Researcher: The target is a DUF4136 domain-containing protein from Planctomycetota.

Target sequence: MKLWTSIILSTLTLPFFIGCGSSVKKMTVSDTTLENKHPYSVKVEVTGWEKIGKLQTSGLSNERYAQTLTNSIKNTGLFKDVIDNGSDYKLKVTVLEHILPAHVGDFDLQLKTNWQLTDTTGKVIWTDTIASVYTSKLIDELTTFDRLQKANENLTKINIGDGLKNLSQLKL

Starting minibinder: SAIEAMSREFERVLAEFKRQFIANGVSEGQAQFLVDAGREHFNKQPTLETKRAAYNDSIEKLRAFLEAAKQ

Predicted starting complex, target first:
């Protein structure tokens, strides 16, 4: 019946994503001025991409955001260490919105995340909602797919950078 | 011509991607954006060989988006 239908279905099970590790490196924050550094350990948790962020191949997933955030905390020194068990604090980031563009020309991408810092008793001691926008200009040398990937990388870096700066304002 | 035949086939493939995106919860506007990106990539290419490469690259990209939408 439909040869093209078989082609689409038969190849959709290939499991690898070229460039996955590269995207994390490009999104990682390394150069920022922090008001305070927290001499404590933190656990990082990220959720919400499974409900809203259905664009894993565009550079974001719970796992990629979490790895990027972990790398950024370590590189900036915002916390002493990032560990899975026995941390002094827990940082939970929830993706609230990630909106694809509607048009091929110049477009905006949006990412909204909620950040919560919790102490060992389970008390939320700090929260903030980080809303970020990135504008991609049409460039003849790049496909819209390339522009979307680069825009998502830049948007993620901006979102994490702003979250880190805001969290650094907290006195622990 | 060979380019015209490839273009007609590509349009049929793009239309099916759009239907599958919508069936998997992607809005019509977003599904249209994704297939338009593929069409732009294909249309920009000047030769049969570069159009074939763009055809294949667009399919690879669109499959990845569709797989993400299914999750």
């Amino acid at each position: 019946m439909k040869l093209w239908t078989s082609i689409i279905l038969s190849t959709l099970t290939l499991p690898f994503f070229i460039g996955c590790g590269s995207s994390v490196k490009k999104m990682t924050v390394s150069d920022t001025t922090l008001e305070n550094k927290h001499p404590y350990s933190v656990k990082v948790e990220v959720t919400g991409w499974e409900k809203i962020g259905k664009l894993q191949t565009s550079g974001l997933s719970n796992e990629r955001y979490a790895q990027t955030l972990t790398n950024s905390i370590k590189n900036t020194g915002l916390f002493k260490d990032v560990i899975d068990n026995g941390s002094d604090y827990k940082l939970k980031v929830t993706v609230l919105e990630h909106i694809l563009p509607a048009h091929v020309g110049d477009f905006d991408l949006q990412l909204k995340t909620n950040w919560q810092l919790t102490d060992t008793t389970g008390k939320v001691i700090w929260t903030d909602t980080i809303a970020s926008v990135y504008t991609s200009k049409l460039i003849d040398e790049l496909t819209t797919f390339d522009r979307l990937q680069k825009a998502n990388e830049n948007l993620t870096k901006i979102n994490i950078g702003d979250g880190l700066k805001n969290l650094s304002q907290l006195k622990l | 011509s060979a380019i015209e035949a490839m273009s007609r086939e590509f349009e049929r493939v793009l239309a099916e991607f759009k239907r599958q995106f919508i069936a998997n919860g992607v809005s019509e506007g977003q599904a249209q954006f994704l297939v338009d990106a593929g069409r732009e990539h294909f249309n920009k290419q000047p030769t049969l060989e570069t159009k074939r490469a763009a055809y294949n690259d667009s399919i690879e990209k669109l499959r990845a988006f569709l797989e993400a939408a299914k999750q």

Modeller: All structures and changes in binding here are computed predictions, unconfirmed by measurement.

Researcher: What does L34M+A37V do on the binder's second helix? L34 grazes target F145, and A37 lies against target T144 and F145.

Modeller: It is expected to reduce affinity sharply. M34 reaches target L55 and L148, and V37 keeps alanine's partners, but binder F33 loses target T144. Valine may crowd this spot.

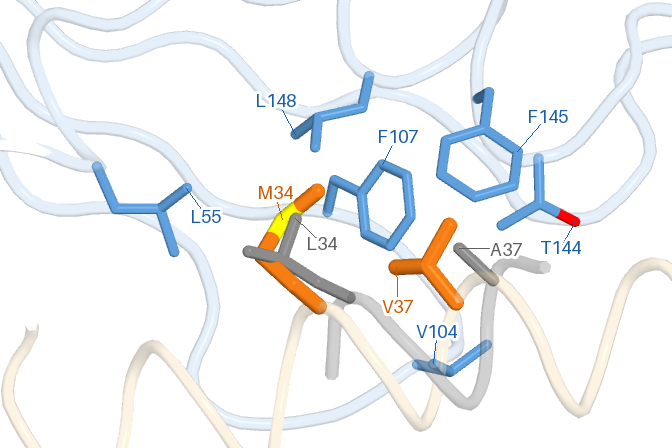
A37V+L34M near target L55, T144, F145 and L148, with old side chains gray, new ones orange and target residues blue. Here and below, any dashes link polar atoms that lie close in one sampled model; the discussion ignores those that don't recur across predictions.

Researcher: And R19Q+R63L? R19 brushes target W4; R63 hydrogen-bonds to the backbone of target I7 and touches L12.

Modeller: The pair is predicted to be harmless, but the start remains the incumbent. Q19 has no steady contact and L63 only grazes target L12, so those arginine contacts seem dispensable.

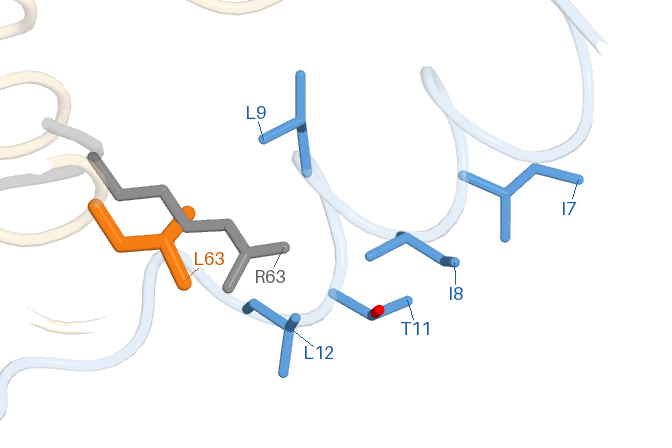
R63L beside target I7, T11 and L12.

Researcher: In H41M+F65E, H41 touches target T143, while F65, on the third helix, meets target L55, F145 and L148.

Modeller: This mutant underperforms in silico. The pose shifts, M41 adds target F145, and E65 hydrogen-bonds to the target backbone at Q56 and T57. Those gains may not repay the lost hydrophobic packing.

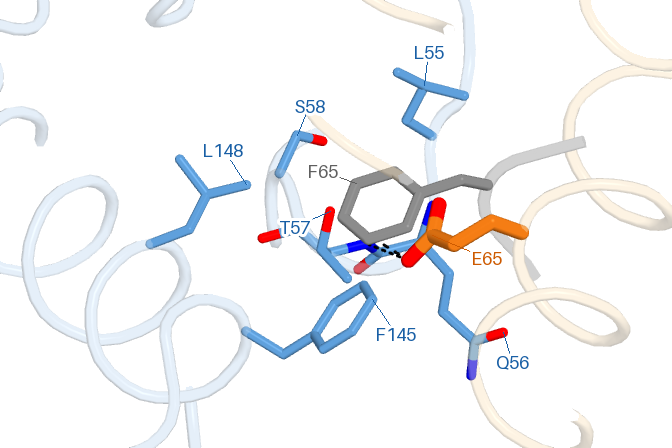
F65E among target L55, Q56, T57 and F145.

Researcher: What about E16V+E40D? E16 rests on target W4, and E40 hydrogen-bonds to target T144.

Modeller: It is inferior by the score. The binder shifts, V16 has no steady partner, and D40 touches target V104 instead. Aspartate may be too short to keep the hydrogen bond.

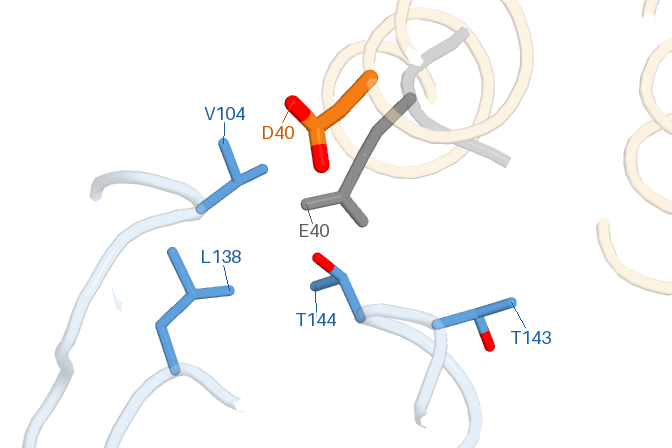
E40D near target V104 and T144.

Researcher: How does F33N+A64Y fare? F33 nestles among target P101, A102, H103, V104, F107 and T144; A64 has no steady contact.

Modeller: It is predicted to be very harmful. No reliable pose emerges, plausibly because small, polar asparagine cannot fill the ring's largely hydrophobic pocket.

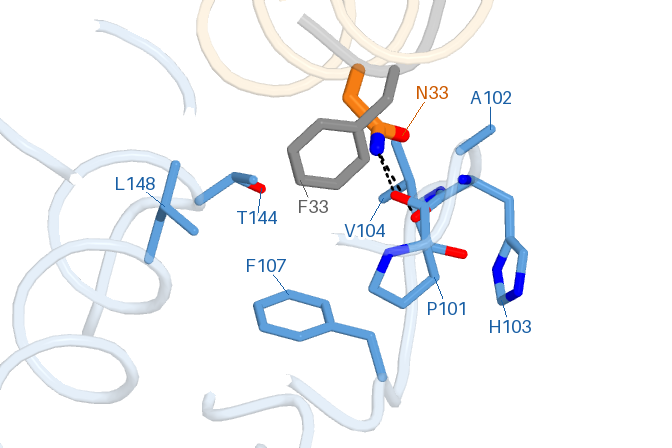
F33N amid target P101, H103, V104 and F107.

Researcher: F33D+E40F changes that pocket residue and the glutamate bonded to target T144.

Modeller: That is expected to reduce affinity greatly, and the binder cannot be placed with confidence. Burying a charge and removing a hydrogen bond could both contribute.

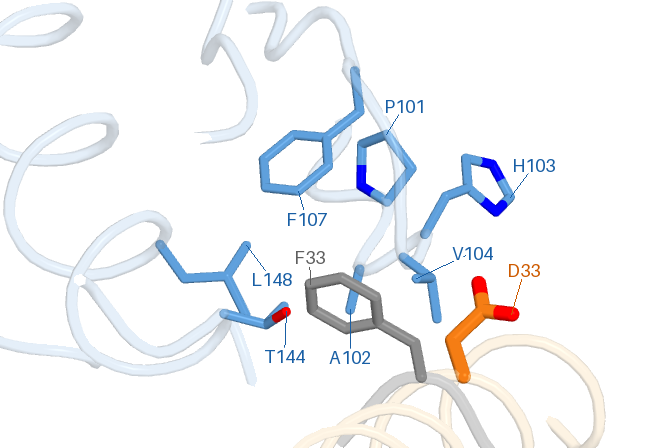
F33D facing target P101, V104, F107 and T144.

Researcher: What of A37W+E40S? Both original residues contact target T144, and A37 also meets target F145.

Modeller: It underperforms badly in silico, leaving the pose uncertain. Tryptophan probably needs more room than alanine's site offers, though serine may share the blame.

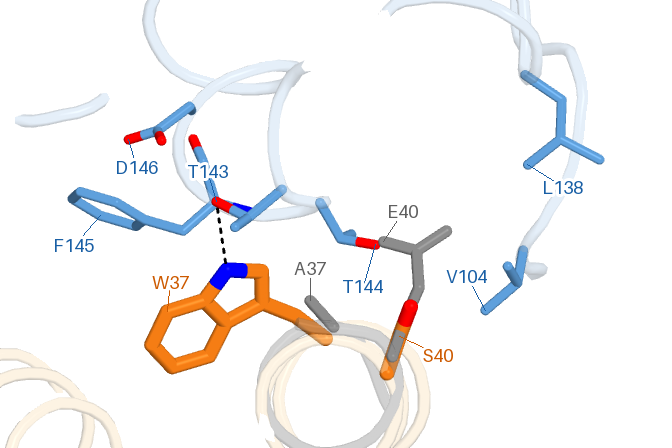
A37W+E40S near target V104, T144 and F145.

Researcher: Take F65H+A68K. F65 contacts target L55, F145 and L148, and A68 touches that same L55.

Modeller: It outperforms the start in silico and becomes the incumbent. In a shifted pose, H65 hydrogen-bonds to the backbone of target T57, and K68 meets target T57 and G59, despite the like charge of target R64 nearby. Histidine may suit this loop by combining polarity with a ring; the mutant with E65 also bonded there and did worse.

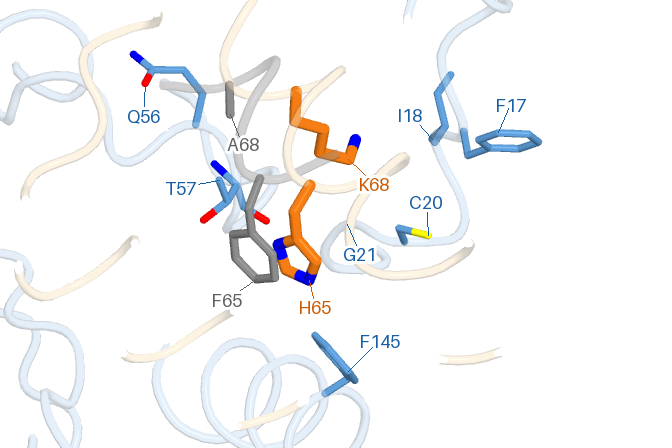
F65H+A68K beside target I18, Q56, T57 and F145.

Researcher: And G38P+K61G? G38 skims target F145, and K61 lies against it.

Modeller: This is far inferior by the score, with no dependable pose. Proline and glycine both tend to destabilize helices, so the binder's fold may suffer.

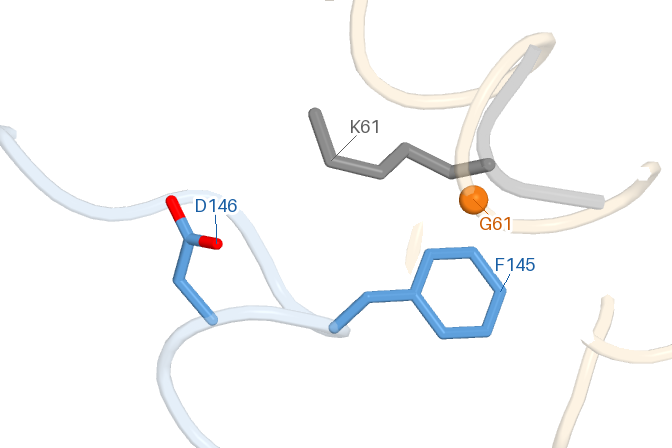
K61G near target F145 and D146.

Researcher: In F33I+R63M, F33 fills its pocket, now including target L148, while R63 hydrogen-bonds to target T11 and touches L12.

Modeller: The pair is predicted to be severely harmful. The pose is unresolved. Since R63 tolerated leucine earlier, suspicion falls on branched isoleucine replacing a flat ring.

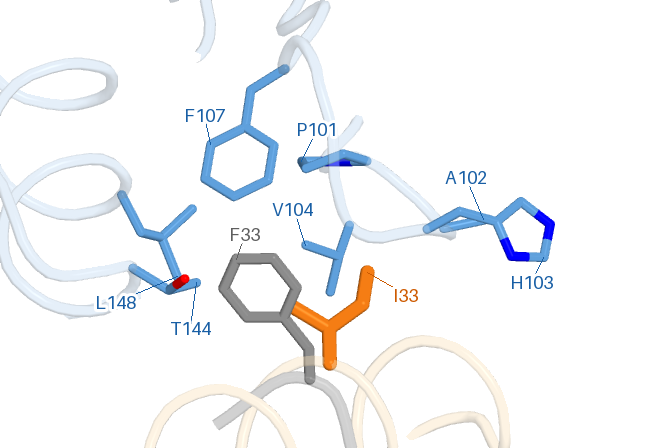
F33I among target P101, V104, F107 and L148.

Researcher: What happens with H41F+E67A? H41 contacts target T143, and E67 contacts target F16.

Modeller: It is expected to reduce affinity substantially. F41 still touches target T143, while A67 has no steady partner. These modest contact changes do not explain so large a drop.

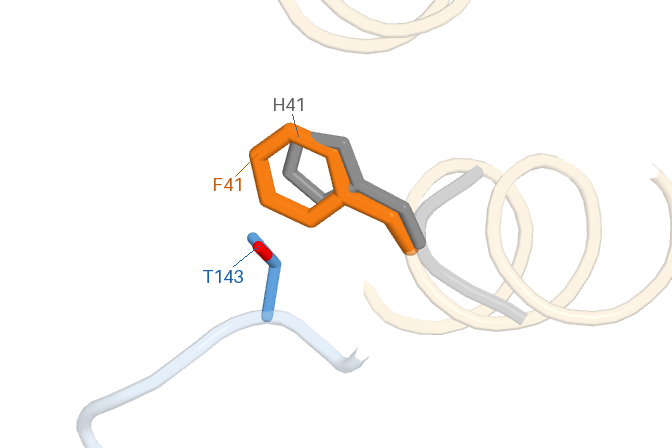
H41F next to target T143.

Researcher: How about F17V+F33L? Binder F17 currently lacks a steady contact, and F33 occupies the pocket.

Modeller: This mutant underperforms heavily in silico. V17 reaches target L12, and L33 keeps much of the pocket but loses target F107 and T144. Hydrophobicity alone may not substitute for phenylalanine's shape.

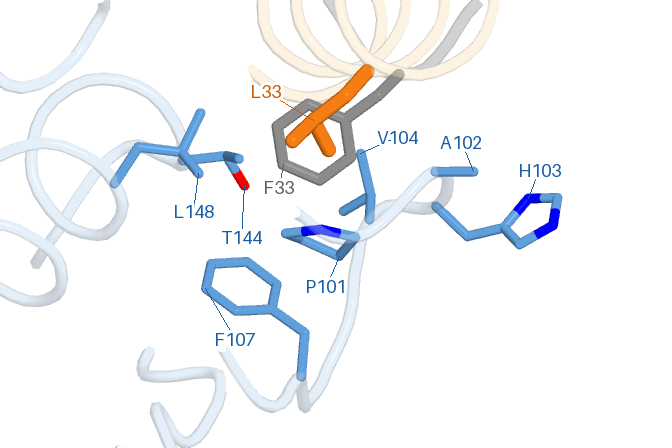
F33L with target V104, F107, T144 and L148.

Researcher: Consider A5E+D57Y. A5 has no steady contact, and D57, on the third helix, just brushes target T143.

Modeller: It is expected to enhance affinity, and both mutations join the incumbent. Y57 hydrogen-bonds to target T143 and lies against T143 and F145, suiting a ring tipped with a hydroxyl. E5 makes no steady contact, so tyrosine is the likelier contributor, though no mutant isolates it.

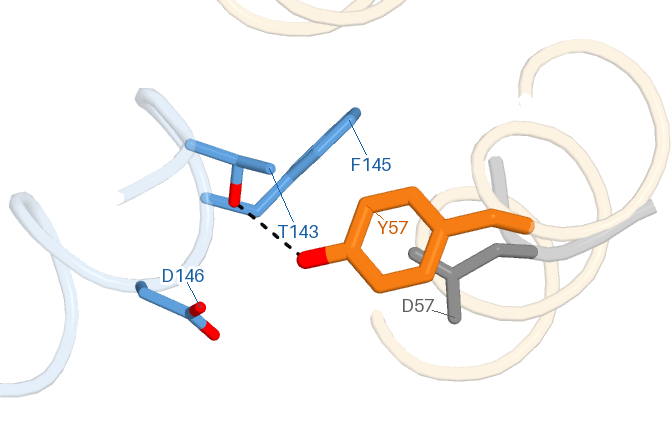
D57Y beside target T143, F145 and D146.

Researcher: And V26I+Q30F? V26, in a binder loop, grazes target L55 and T57. Q30 touches target Q56 and L100 and hydrogen-bonds to T57.

Modeller: The pair is superior by the score and is carried forward. I26 settles against target L55, and F30 against target L100, P101 and L148. Together they probably bury enough hydrophobic surface to outweigh the lost hydrogen bond.

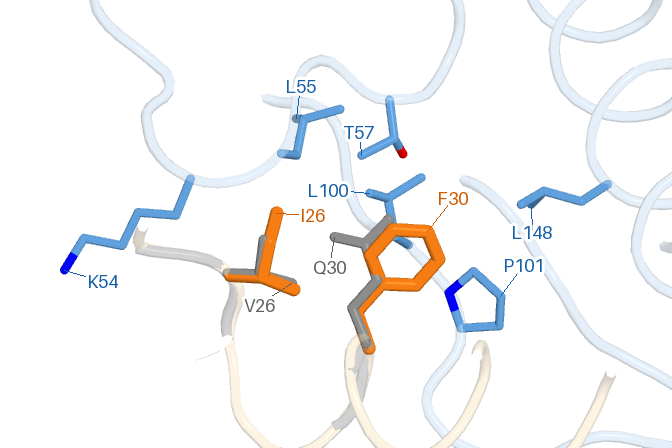
Q30F+V26I near target L55, L100, P101 and L148, with the old binder overlaid on the new pose.

Researcher: F33Y+A37Y alters the pocket phenylalanine and the alanine against target T144 and F145.

Modeller: It is predicted to be highly harmful, and no trustworthy pose results. The pocket may not accept a hydroxyl, or position 37 may not accept a ring.

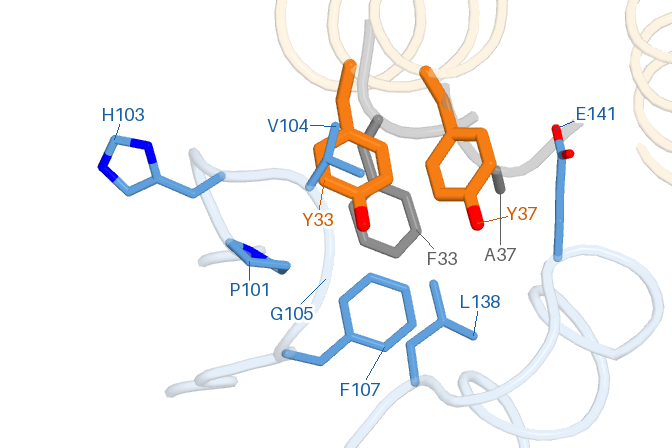
F33Y+A37Y near target P101, V104, F107 and L138.

Researcher: What about S27K+A64S? Loop residue S27 has no steady partner, while A64 now touches target F16.

Modeller: It ties in silico, so the incumbent stays. Neither new residue makes a steady contact, suggesting that alanine's contact matters little.

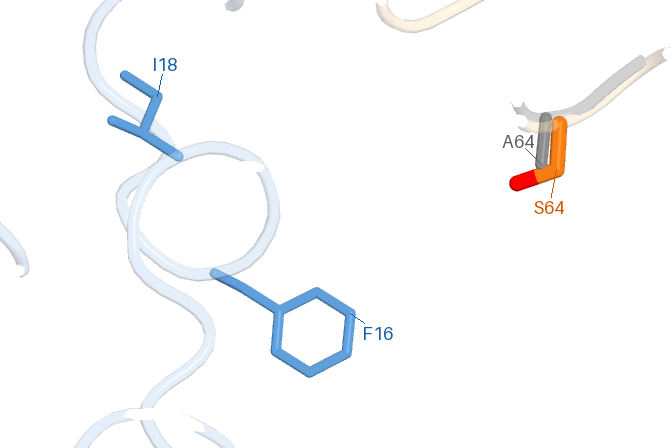
A64S beside target F16 and I18.

Researcher: With A37K+E40L, the positions again face target T144, through A37's packing and E40's hydrogen bond.

Modeller: The mutant is much inferior by the score and has no convincing pose. Lysine may force bulk and charge into a tight space, and leucine's side chain cannot hydrogen-bond.

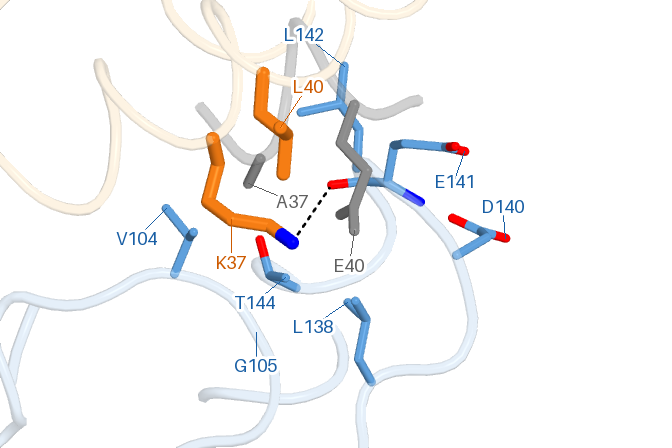
A37K+E40L near target V104, L138 and T144.

Researcher: And A53Q+K68A? A53 has no steady contact; K68 lies against target I18 and T57.

Modeller: It is expected to leave affinity about the same, and is not kept. Q53 finds no steady partner and A68 retains target T57, so lysine seems unnecessary here.

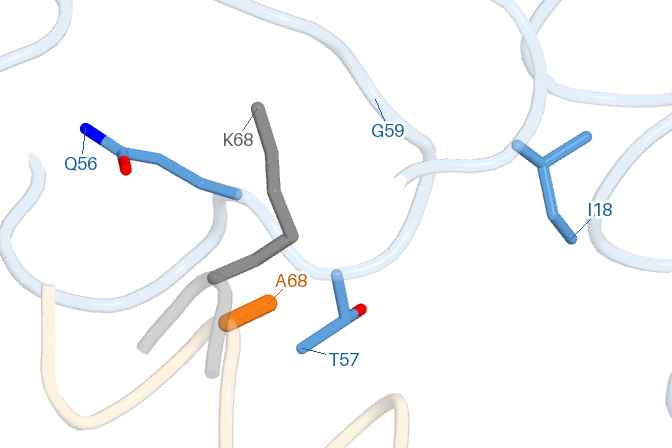
K68A near target I18, T57 and G59.

Researcher: Which design is best overall, and what does this target want?

Modeller: The best carries A5E+V26I+Q30F+D57Y+F65H+A68K. It far outperforms the start in silico, with a confidently predicted interface.

Final sequence: SAIEEMSREFERVLAEFKRQFIANGISEGFAQFLVDAGREHFNKQPTLETKRAAYNYSIEKLRAHLEKAKQ

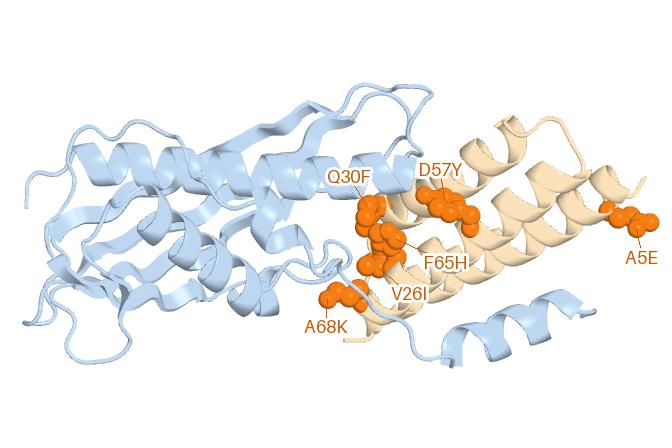
The final complex, with the target pale blue, the binder pale orange and side chains differing from the start as orange spheres.

Modeller: The predictions favor phenylalanine at binder position 33, in the pocket around target P101, V104 and F107, with hydrophobic I26 and F30 covering target L55, L100 and L148. Against target T143 to F145, they favor a small A37, a hydrogen-bonding E40, a retained H41 and tyrosine at 57. At 65, they favor a polar ring that bonds to target T57 while touching F145.

They disfavor polar or aliphatic replacements for F33, bulk at 37, and proline or glycine substitutions within the contacting helices. Binder positions 19, 27, 53, 63, 64 and 68 each tolerate at least one change. Because the mutations come in pairs, every single-position preference remains an inference.